A binder for this site has to cover exposed hydrophobic side chains while satisfying the charges and backbone groups that lie among them. The target is a DUF6894 domain-containing protein from Microvirga, and the site spans a helix, the neighbouring strands and a loop. All structures and outcomes here are computed rather than measured, with binding predicted from the score a model gives the interface.

Target sequence: MPKYFFNIVLDGQSTLDGLGQPFPDEITARAHARHLTLLLADRCRDPMNSFVAVSGMDGRLIFKVAFQPSETQT

Starting nanobody (VHH): QVQLQESGGGLVQAGGSLRLSCAASGRGLSLNNMAWFRQTPGKEREFVAAILWIFDVPLYADSVKGRLTISRGNAKNTVSLQMNVLKPDDTAVYYCAASATRFGRASAYWGQGTQVTVSS

The two are predicted to dock like this:
């Protein structure tokens, strides 16, 4: 399975993922990135500058998942 | 240069408990996360649990939710895995792993592994 790396930027703090995790595809990797944003949501004070950046084995960015702004839900 | 040392493995009866520990050491080590993986013969290494280090937030594989608890240990750069209600299917070599940043670059580090055997 392809390996994906989940780098987290939260309120100006970054933590780099050197381990990675295997997922069957980008859809499942994106679901995991969203899970991380939800897991850390209560710690996020600046969602406009917070995100999970997901890269592959070649180091290239594949996608970002933003932390959700608290007032945009319905 | 960077070392991860696991301990706490062994033989236990089904329904029993074990506590694994892992300590990371090395100069200039800035942890991003520490994790546990496990592997049975003939299978790929499987994610078990991790701590997102600077956030102190645990993350678990679905297969272990509710039975295993990852936490920081008492010593610096130490993680523990409390394993409860163990099943024969939990038999594996458990590897400690870390993502750590040195000189602006993140790298992966792995322990040697510790055997956990759950008998029925």
């Amino acid at each position: 399975m392809p390996k994906y790396f989940f780098n987290i930027v939260l309120d100006g703090q970054s933590t780099l993922d050197g381990l990675g995790q295997p997922f069957p595809d980008e859809i499942t990797a994106r679901a995991h990135a969203r899970h991380l944003t939800l897991l850390l949501a209560d710690r996020c004070r600046d969602p406009m500058n917070s995100f999970v950046a997901v890269s592959g084995m070649d180091g290239r960015l594949i996608f970002k998942v933003a932390f959700q702004p608290s007032e945009t839900q319905t | 240069q960077v070392q991860l040392q696991e301990s706490g493995g062994g033989l236990v009866q089904a329904g029993g408990s074990l506590r694994l520990s892992c300590a990371a050491s090395g100069r200039g080590l800035s942890l991003n996360n520490m994790a546990w993986f496990r592997q049975t013969p003939g299978k790929e290494r499987e994610f078990v649990a991790a701590i997102l280090w600077i956030f102190d937030v645990p993350l678990y594989a679905d297969s272990v939710k509710g039975r295993l608890t990852i936490s920081r240990g008492n010593a610096k750069n130490t993680v523990s895995l409390q394993m409860n209600v163990l099943k024969p299917d939990d038999t594996a070599v458990y590897y400690c792993a870390a993502s750590a940043t040195r000189f602006g670059r993140a790298s992966a580090y792995w322990g040697q592994g510790t055997q956990v055997t759950v008998s029925s």

Numbering is sequential along each chain, with no antibody scheme. At the start, the binder's CDR2 lies against the target's helix and strands, while CDR1, CDR3 and part of the framework meet the target loop running from Leu16 to Pro22.

## Round 1: F55S

The binder's Phe55, in CDR2, rests against the target's Ile8, Leu10 and Leu40, and its backbone hydrogen-bonds to Arg43. With serine here, the design is predicted to bind far more weakly. The model finds no reliable placement for it, probably because a small polar side chain leaves this hydrophobic patch uncovered.

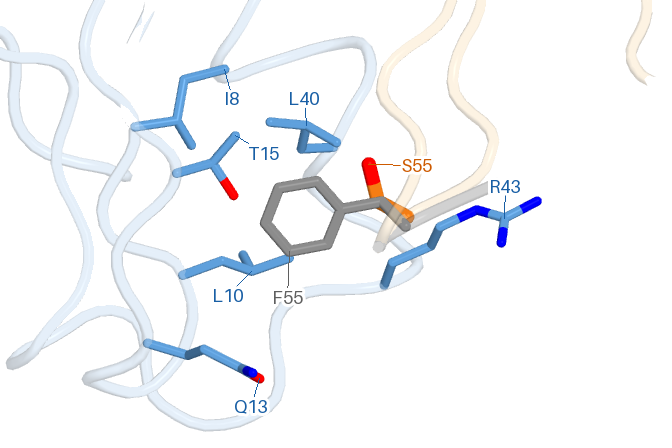
F55S, with the old side chain gray, the new one orange, and target residues including Ile8, Leu10, Leu40 and Arg43 blue. The close-ups each come from a single predicted structure, whose polar contacts are dashed; the text follows the consensus of the predictions, so the two can differ.

## Round 2: G104I/Y109M

In CDR3, Gly104 only grazes the target's Leu16, and Tyr109 its Leu19. The double edit is far inferior by the score and yields no trustworthy complex. Those faint contacts do not explain the loss. The loop's shape may be disturbed, though the two edits cannot be separated here.

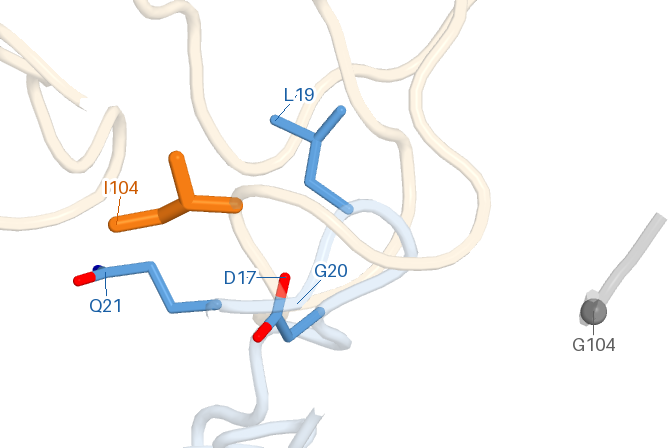
G104I laid onto the earlier design's pose, near target Asp17, Leu19, Gly20 and Gln21.

## Round 3: L52F

Leu52 in CDR2 touches Leu40 on the target helix. Phenylalanine leaves predicted binding about the same, so the starting design remains the running best. The ring reaches the target's Ile8, Leu36 and Leu39, but binder Phe55 loses Ile8 and binder Ser99 stops packing against Gly18. The gains and losses may cancel.

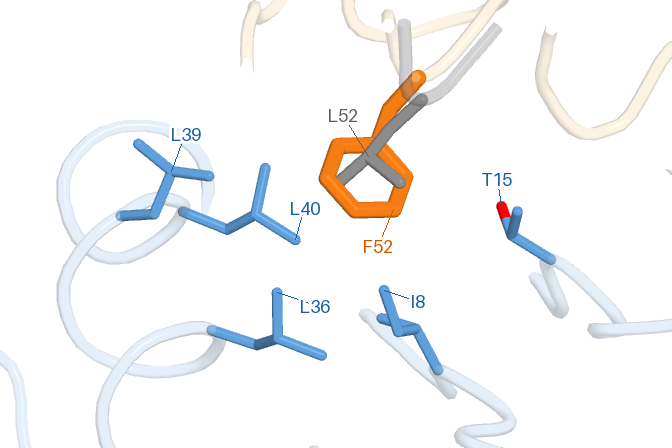
L52F among target Ile8, Thr15, Leu36, Leu39 and Leu40.

## Round 4: D56N

This edit removes the charge of CDR2's Asp56, which brushes the target's Arg43. The score is essentially unchanged, and the edit is dropped. Asn56 makes no lasting contact, suggesting that the charge contributes little despite the nearby arginine.

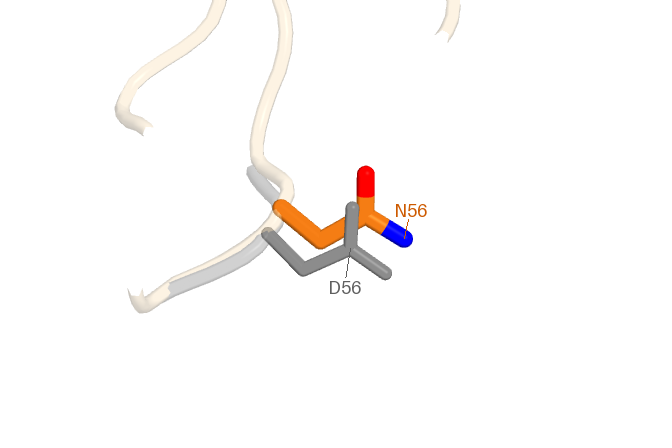
D56N, with no target residue close enough to be drawn.

## Round 5: G104L

Binder Gly104, at the fringe of the target's Leu16, now changes alone. Predicted binding is much weaker, and no dependable pose emerges. Glycine permits tight turns and backbone angles that other residues resist, so a bulky replacement may distort CDR3. That would also fit round 2.

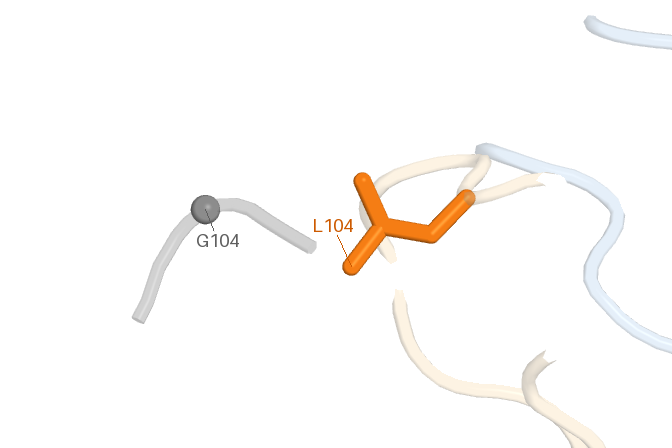
G104L laid onto the earlier design's pose, with no target residue near enough to show.

## Round 6: F55E

Glutamate replaces the binder ring that covers the target's Ile8, Leu10 and Leu40, beside Arg43. By the score the variant is far inferior, and the model cannot place it with confidence. Any attraction to the arginine seems unable to repay the lost packing and the cost of putting a charge among hydrophobic groups.

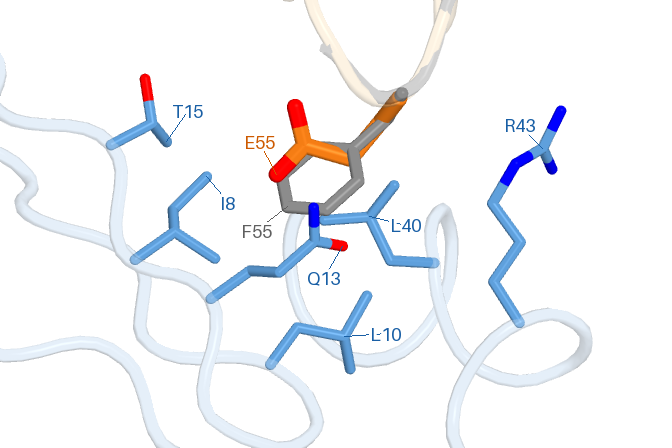
F55E laid onto the earlier design's pose, with target Ile8, Leu10, Leu40 and Arg43.

## Round 7: S99P

Ser99 in CDR3 hydrogen-bonds to the target backbone at Leu16 and Gly18 and nestles against Asp17, Gly18 and Leu19. The proline variant is expected to bind much more weakly. It has no convincing pose. Proline lacks both a hydroxyl and a backbone NH, so it probably breaks these bonds, and it may also bend the loop.

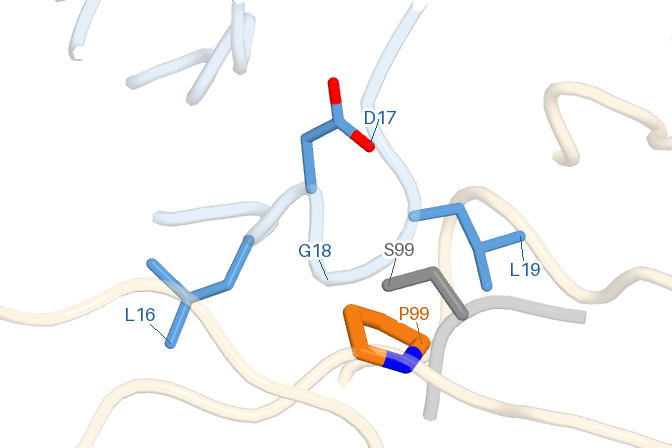
S99P beside target Leu16, Asp17, Gly18 and Leu19.

## Round 8: N33Q

Asn33 in CDR1 makes only glancing contact with the target's Asp17 and Leu19. Glutamine is superior by the score, and this design becomes the running best. Gln33 hydrogen-bonds to Asp17 and leans on Leu19. Its extra methylene likely brings both within easier reach.

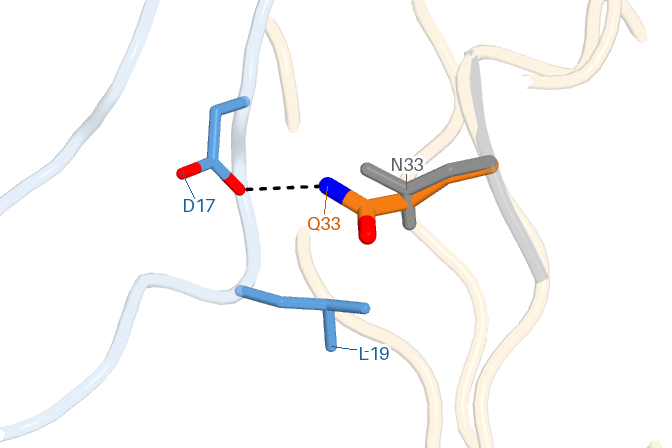
N33Q with target Asp17 and Leu19.

## Round 9: T101Q

CDR3's Thr101 lies just at the edge of the target's Leu16. The glutamine variant scores level with the running best and is not kept. Gln101 lies against Leu16 and bonds to its backbone, but binder Asn32 loses its packing there and its hydrogen bonding to Thr15. One residue appears to gain at the other's expense.

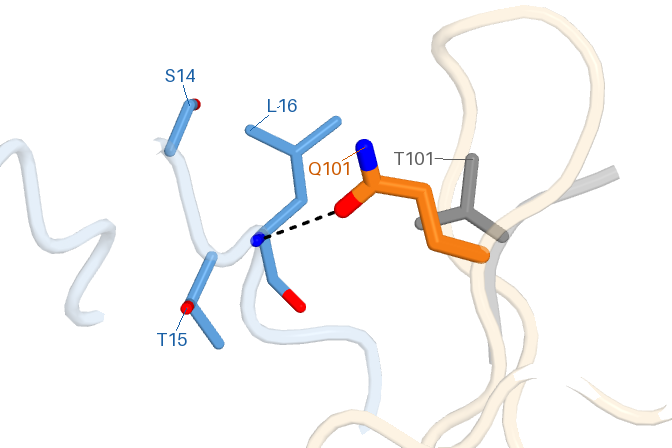
T101Q beside target Ser14, Thr15 and Leu16.

## Round 10: Q33K/L52W

Binder Gln33 bonds to the target's Asp17 and touches Leu19, while binder Leu52 meets Leu40. With both replaced, the design is predicted to bind more tightly and takes over as the running best.

Lys33 forms a salt bridge with Asp17 and still touches Leu19. Trp52 spans the target's Ile8, Thr15, Asp17 and Leu36, linking strands, loop and helix. Elsewhere, framework Glu44 gains a hydrogen bond to the backbone of target Met1, while Thr15 loses its bonding to binder Asn32 and its contact with binder Ile54. Charge pairing and broader burial could both help, but neither edit is tested alone.

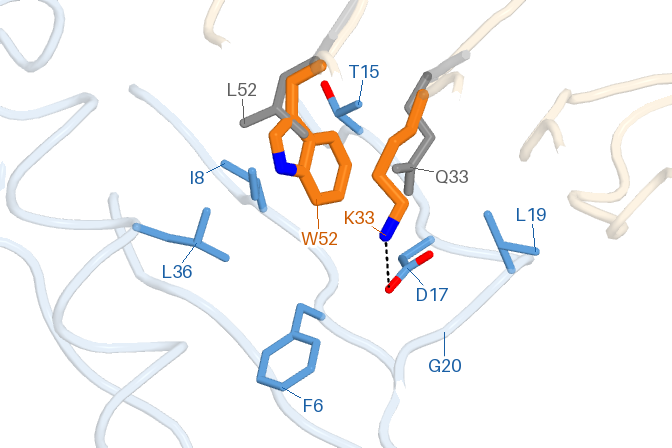
Q33K/L52W with target residues including Ile8, Thr15, Asp17, Leu19 and Leu36.

## Round 11: T101Q

The same CDR3 edit returns on the new running best, where Thr101 has no stable target contact. Predicted binding hardly moves, and threonine stays. Gln101 again touches the target's Leu16 and bonds to its backbone, but the binder's Asn32, Trp52 and Ser99 lose packing against Leu16, Leu36 and Asp17 respectively. This looks like another even trade.

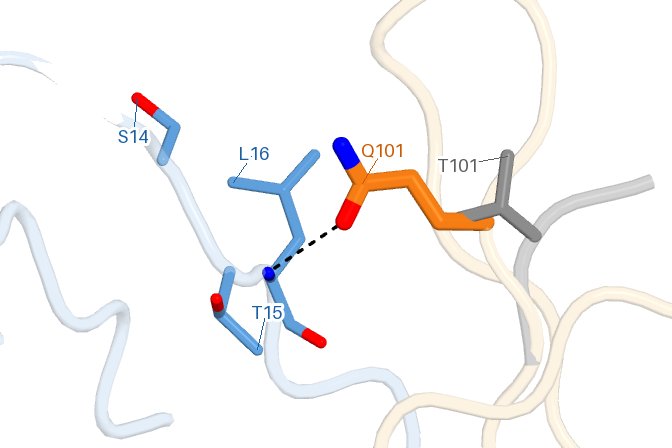
T101Q with target Ser14, Thr15 and Leu16.

## Round 12: K33N/W52Y

These edits replace the binder lysine paired with target Asp17 and the tryptophan covering Ile8, Thr15, Asp17 and Leu36. The result is far inferior by the score. Asn33 merely skims Leu19, and Tyr52 retains only Ile8 and Leu36. Binder Asn32 regains a backbone bond to Thr15, while Glu44 loses its bond to target Met1. Releasing Asp17 from both edited positions is a plausible cause, though each edit's share is unknown.

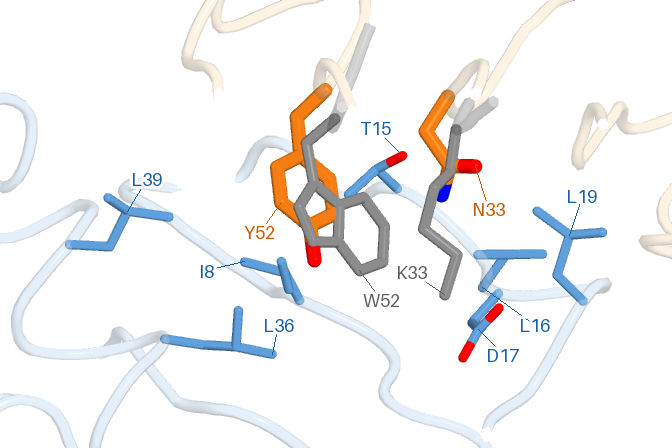
K33N/W52Y near target Ile8, Thr15, Asp17, Leu19 and Leu36.

## Round 13: N32T

Asn32 in CDR1 sits against the target's Thr15 and Leu16 and hydrogen-bonds to the Leu16 backbone. Threonine gives tighter predicted binding and is carried forward in the running best. Thr32 makes the same contacts, and binder Ser99 no longer packs against Asp17, so the contacts do not explain the gain. Perhaps the branched side chain steadies CDR1.

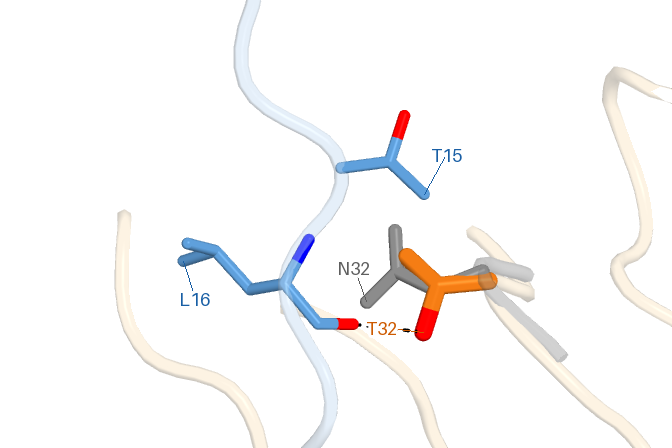
N32T against target Thr15 and Leu16.

## Round 14: F55W/A108L

Binder Phe55 now covers the target's Thr15 as well as Ile8, Leu10 and Leu40, and Ala108 in CDR3 touches Leu19. Enlarging both makes computed binding much weaker. Each keeps its partners, Trp55 adds packing against Arg43, and binder Val57 gains Leu40. However, the binder's Glu44, Trp52 and Ala97 lose Met1, Phe6 and Leu19 respectively. Extra bulk at either position may push neighbouring residues off the target.

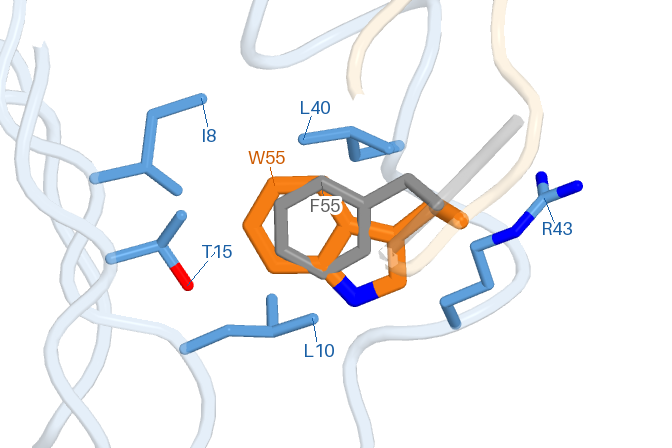
F55W with target Ile8, Leu10, Thr15, Leu40 and Arg43.

## Round 15: W52V/F55S

Together, the CDR2 rings of Trp52 and Phe55 cover a target surface that includes Phe6, Ile8, Leu10, Leu36 and Leu40. The smaller pair is far inferior by the score. Val52 scarcely reaches Ile8, Ser55 only brushes Leu40 and Arg43, and the binder's Glu44 and Leu59 lose Met1 and Leu39. Lost hydrophobic burial is the likely reason, in keeping with round 1.

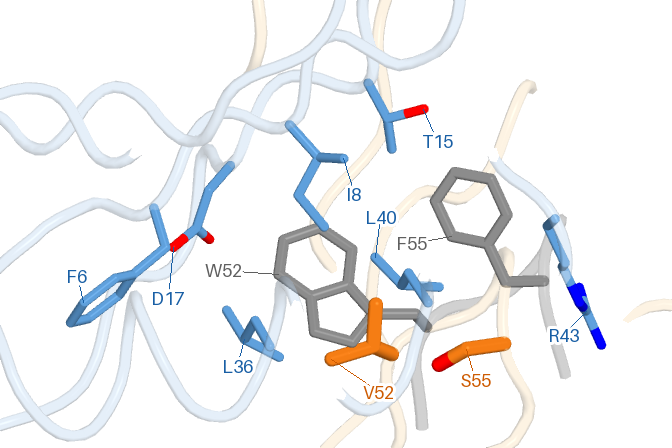
W52V/F55S with target residues including Phe6, Ile8, Leu36, Leu40 and Arg43.

## Round 16: K33N/S99T

Both binder residues hold the target loop, Lys33 through its salt bridge to Asp17 and Ser99 through bonds to the backbone of Leu16 and Gly18. The variant is predicted to bind far more weakly. Asn33 hydrogen-bonds to Asp17 but offers no charge, and Thr99 bonds to the backbone of Gly18 and Leu19 instead. Binder Trp52 loses Phe6 and Leu36, and binder Glu44 loses Met1. The missing salt bridge, the shifted bonding or both may be responsible.

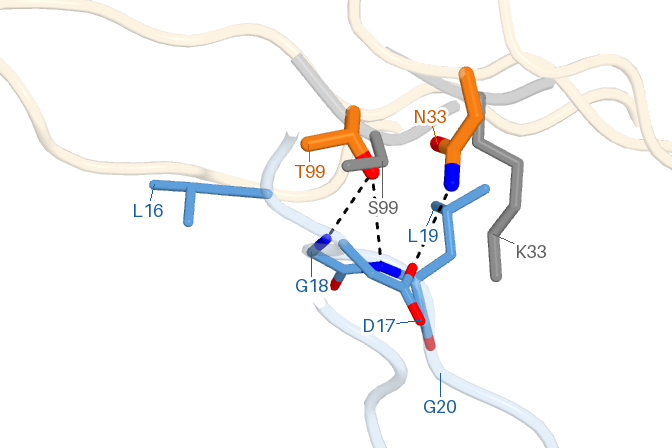
K33N/S99T along the target loop from Leu16 to Gly20.

## Round 17: F55K/D56E

In CDR2, Phe55 lies over the target's Ile8, Leu10, Thr15 and Leu40, while Asp56 hardly meets Arg43. The edited design proves far inferior by the score. Lys55 forms a salt bridge with target Asp42, bonds to the Leu39 backbone and touches Leu40 and Arg43, but it leaves the strands. Glu56 finds no steady partner. Binder Ile54 gains a backbone bond to Arg43, whereas binder Leu59 loses Leu36 and Leu39, and the Glu44 bond to target Met1 disappears. The new polar contacts apparently cannot replace the hydrophobic ones.

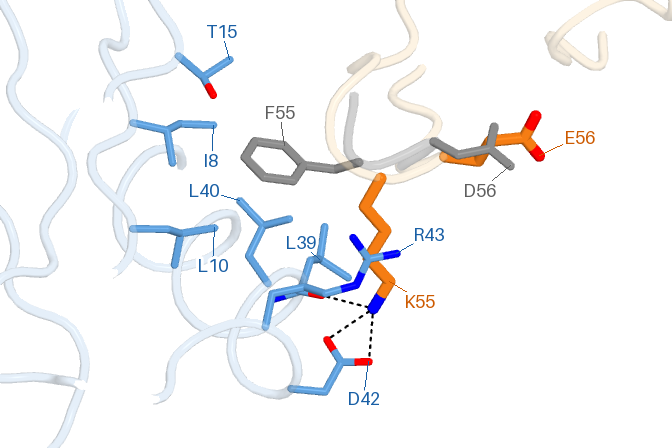
F55K/D56E with target residues including Ile8, Leu10, Leu39, Leu40, Asp42 and Arg43.

## Round 18: S107K

Ser107 in CDR3 has a marginal contact with the target's Gly18. Lysine makes no appreciable difference to the score, and the running best stands. Lys107 is just as peripheral to Gly18, so its charge probably stays in solvent.

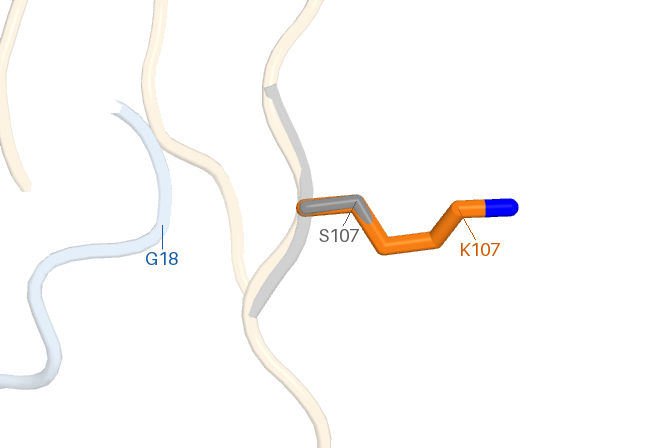
S107K near target Gly18.

## The overall best

The best design is the one from round 13. It carries N32T/N33K/L52W relative to the start and is predicted to bind far more tightly, with a confidently modelled interface.

Final sequence: QVQLQESGGGLVQAGGSLRLSCAASGRGLSLTKMAWFRQTPGKEREFVAAIWWIFDVPLYADSVKGRLTISRGNAKNTVSLQMNVLKPDDTAVYYCAASATRFGRASAYWGQGTQVTVSS

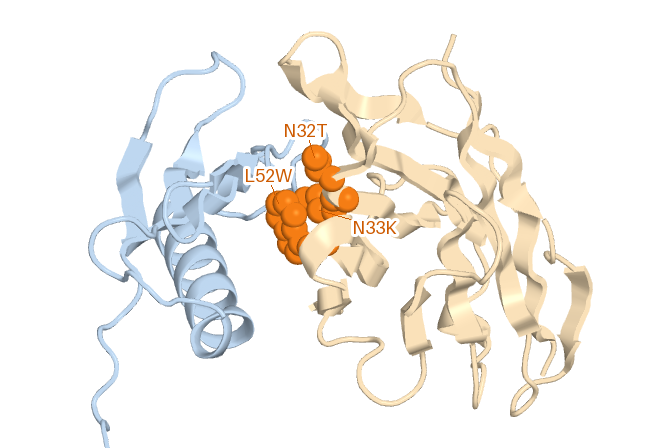
The whole final complex, with the target pale blue, the binder pale orange and the side chains that differ from the start as orange spheres.

Over the target's helix and strands, the predictions favor aromatic cover from CDR2: tryptophan at binder position 52 and phenylalanine at 55, supported by Val57 and Leu59 along the helix. At the target loop they favor threonine at binder position 32, serine at 99 for bonding to the backbone, and a long hydrogen-bond donor at 33 facing Asp17. Lysine does best there, although its gain comes together with Trp52. The binder's Ala97, Ala108 and Trp110 surround the target's Leu19, while its Thr101 and Ala106 meet Leu16.

The predictions argue against small polar or charged residues at binder position 55, proline at 99, bulky replacements for Gly104, and enlarging 55 and 108 together. Edits at 56, 101 and 107 bring no predicted benefit, and an added hydrogen bond seems to be worth little when it displaces contacts the binder already makes.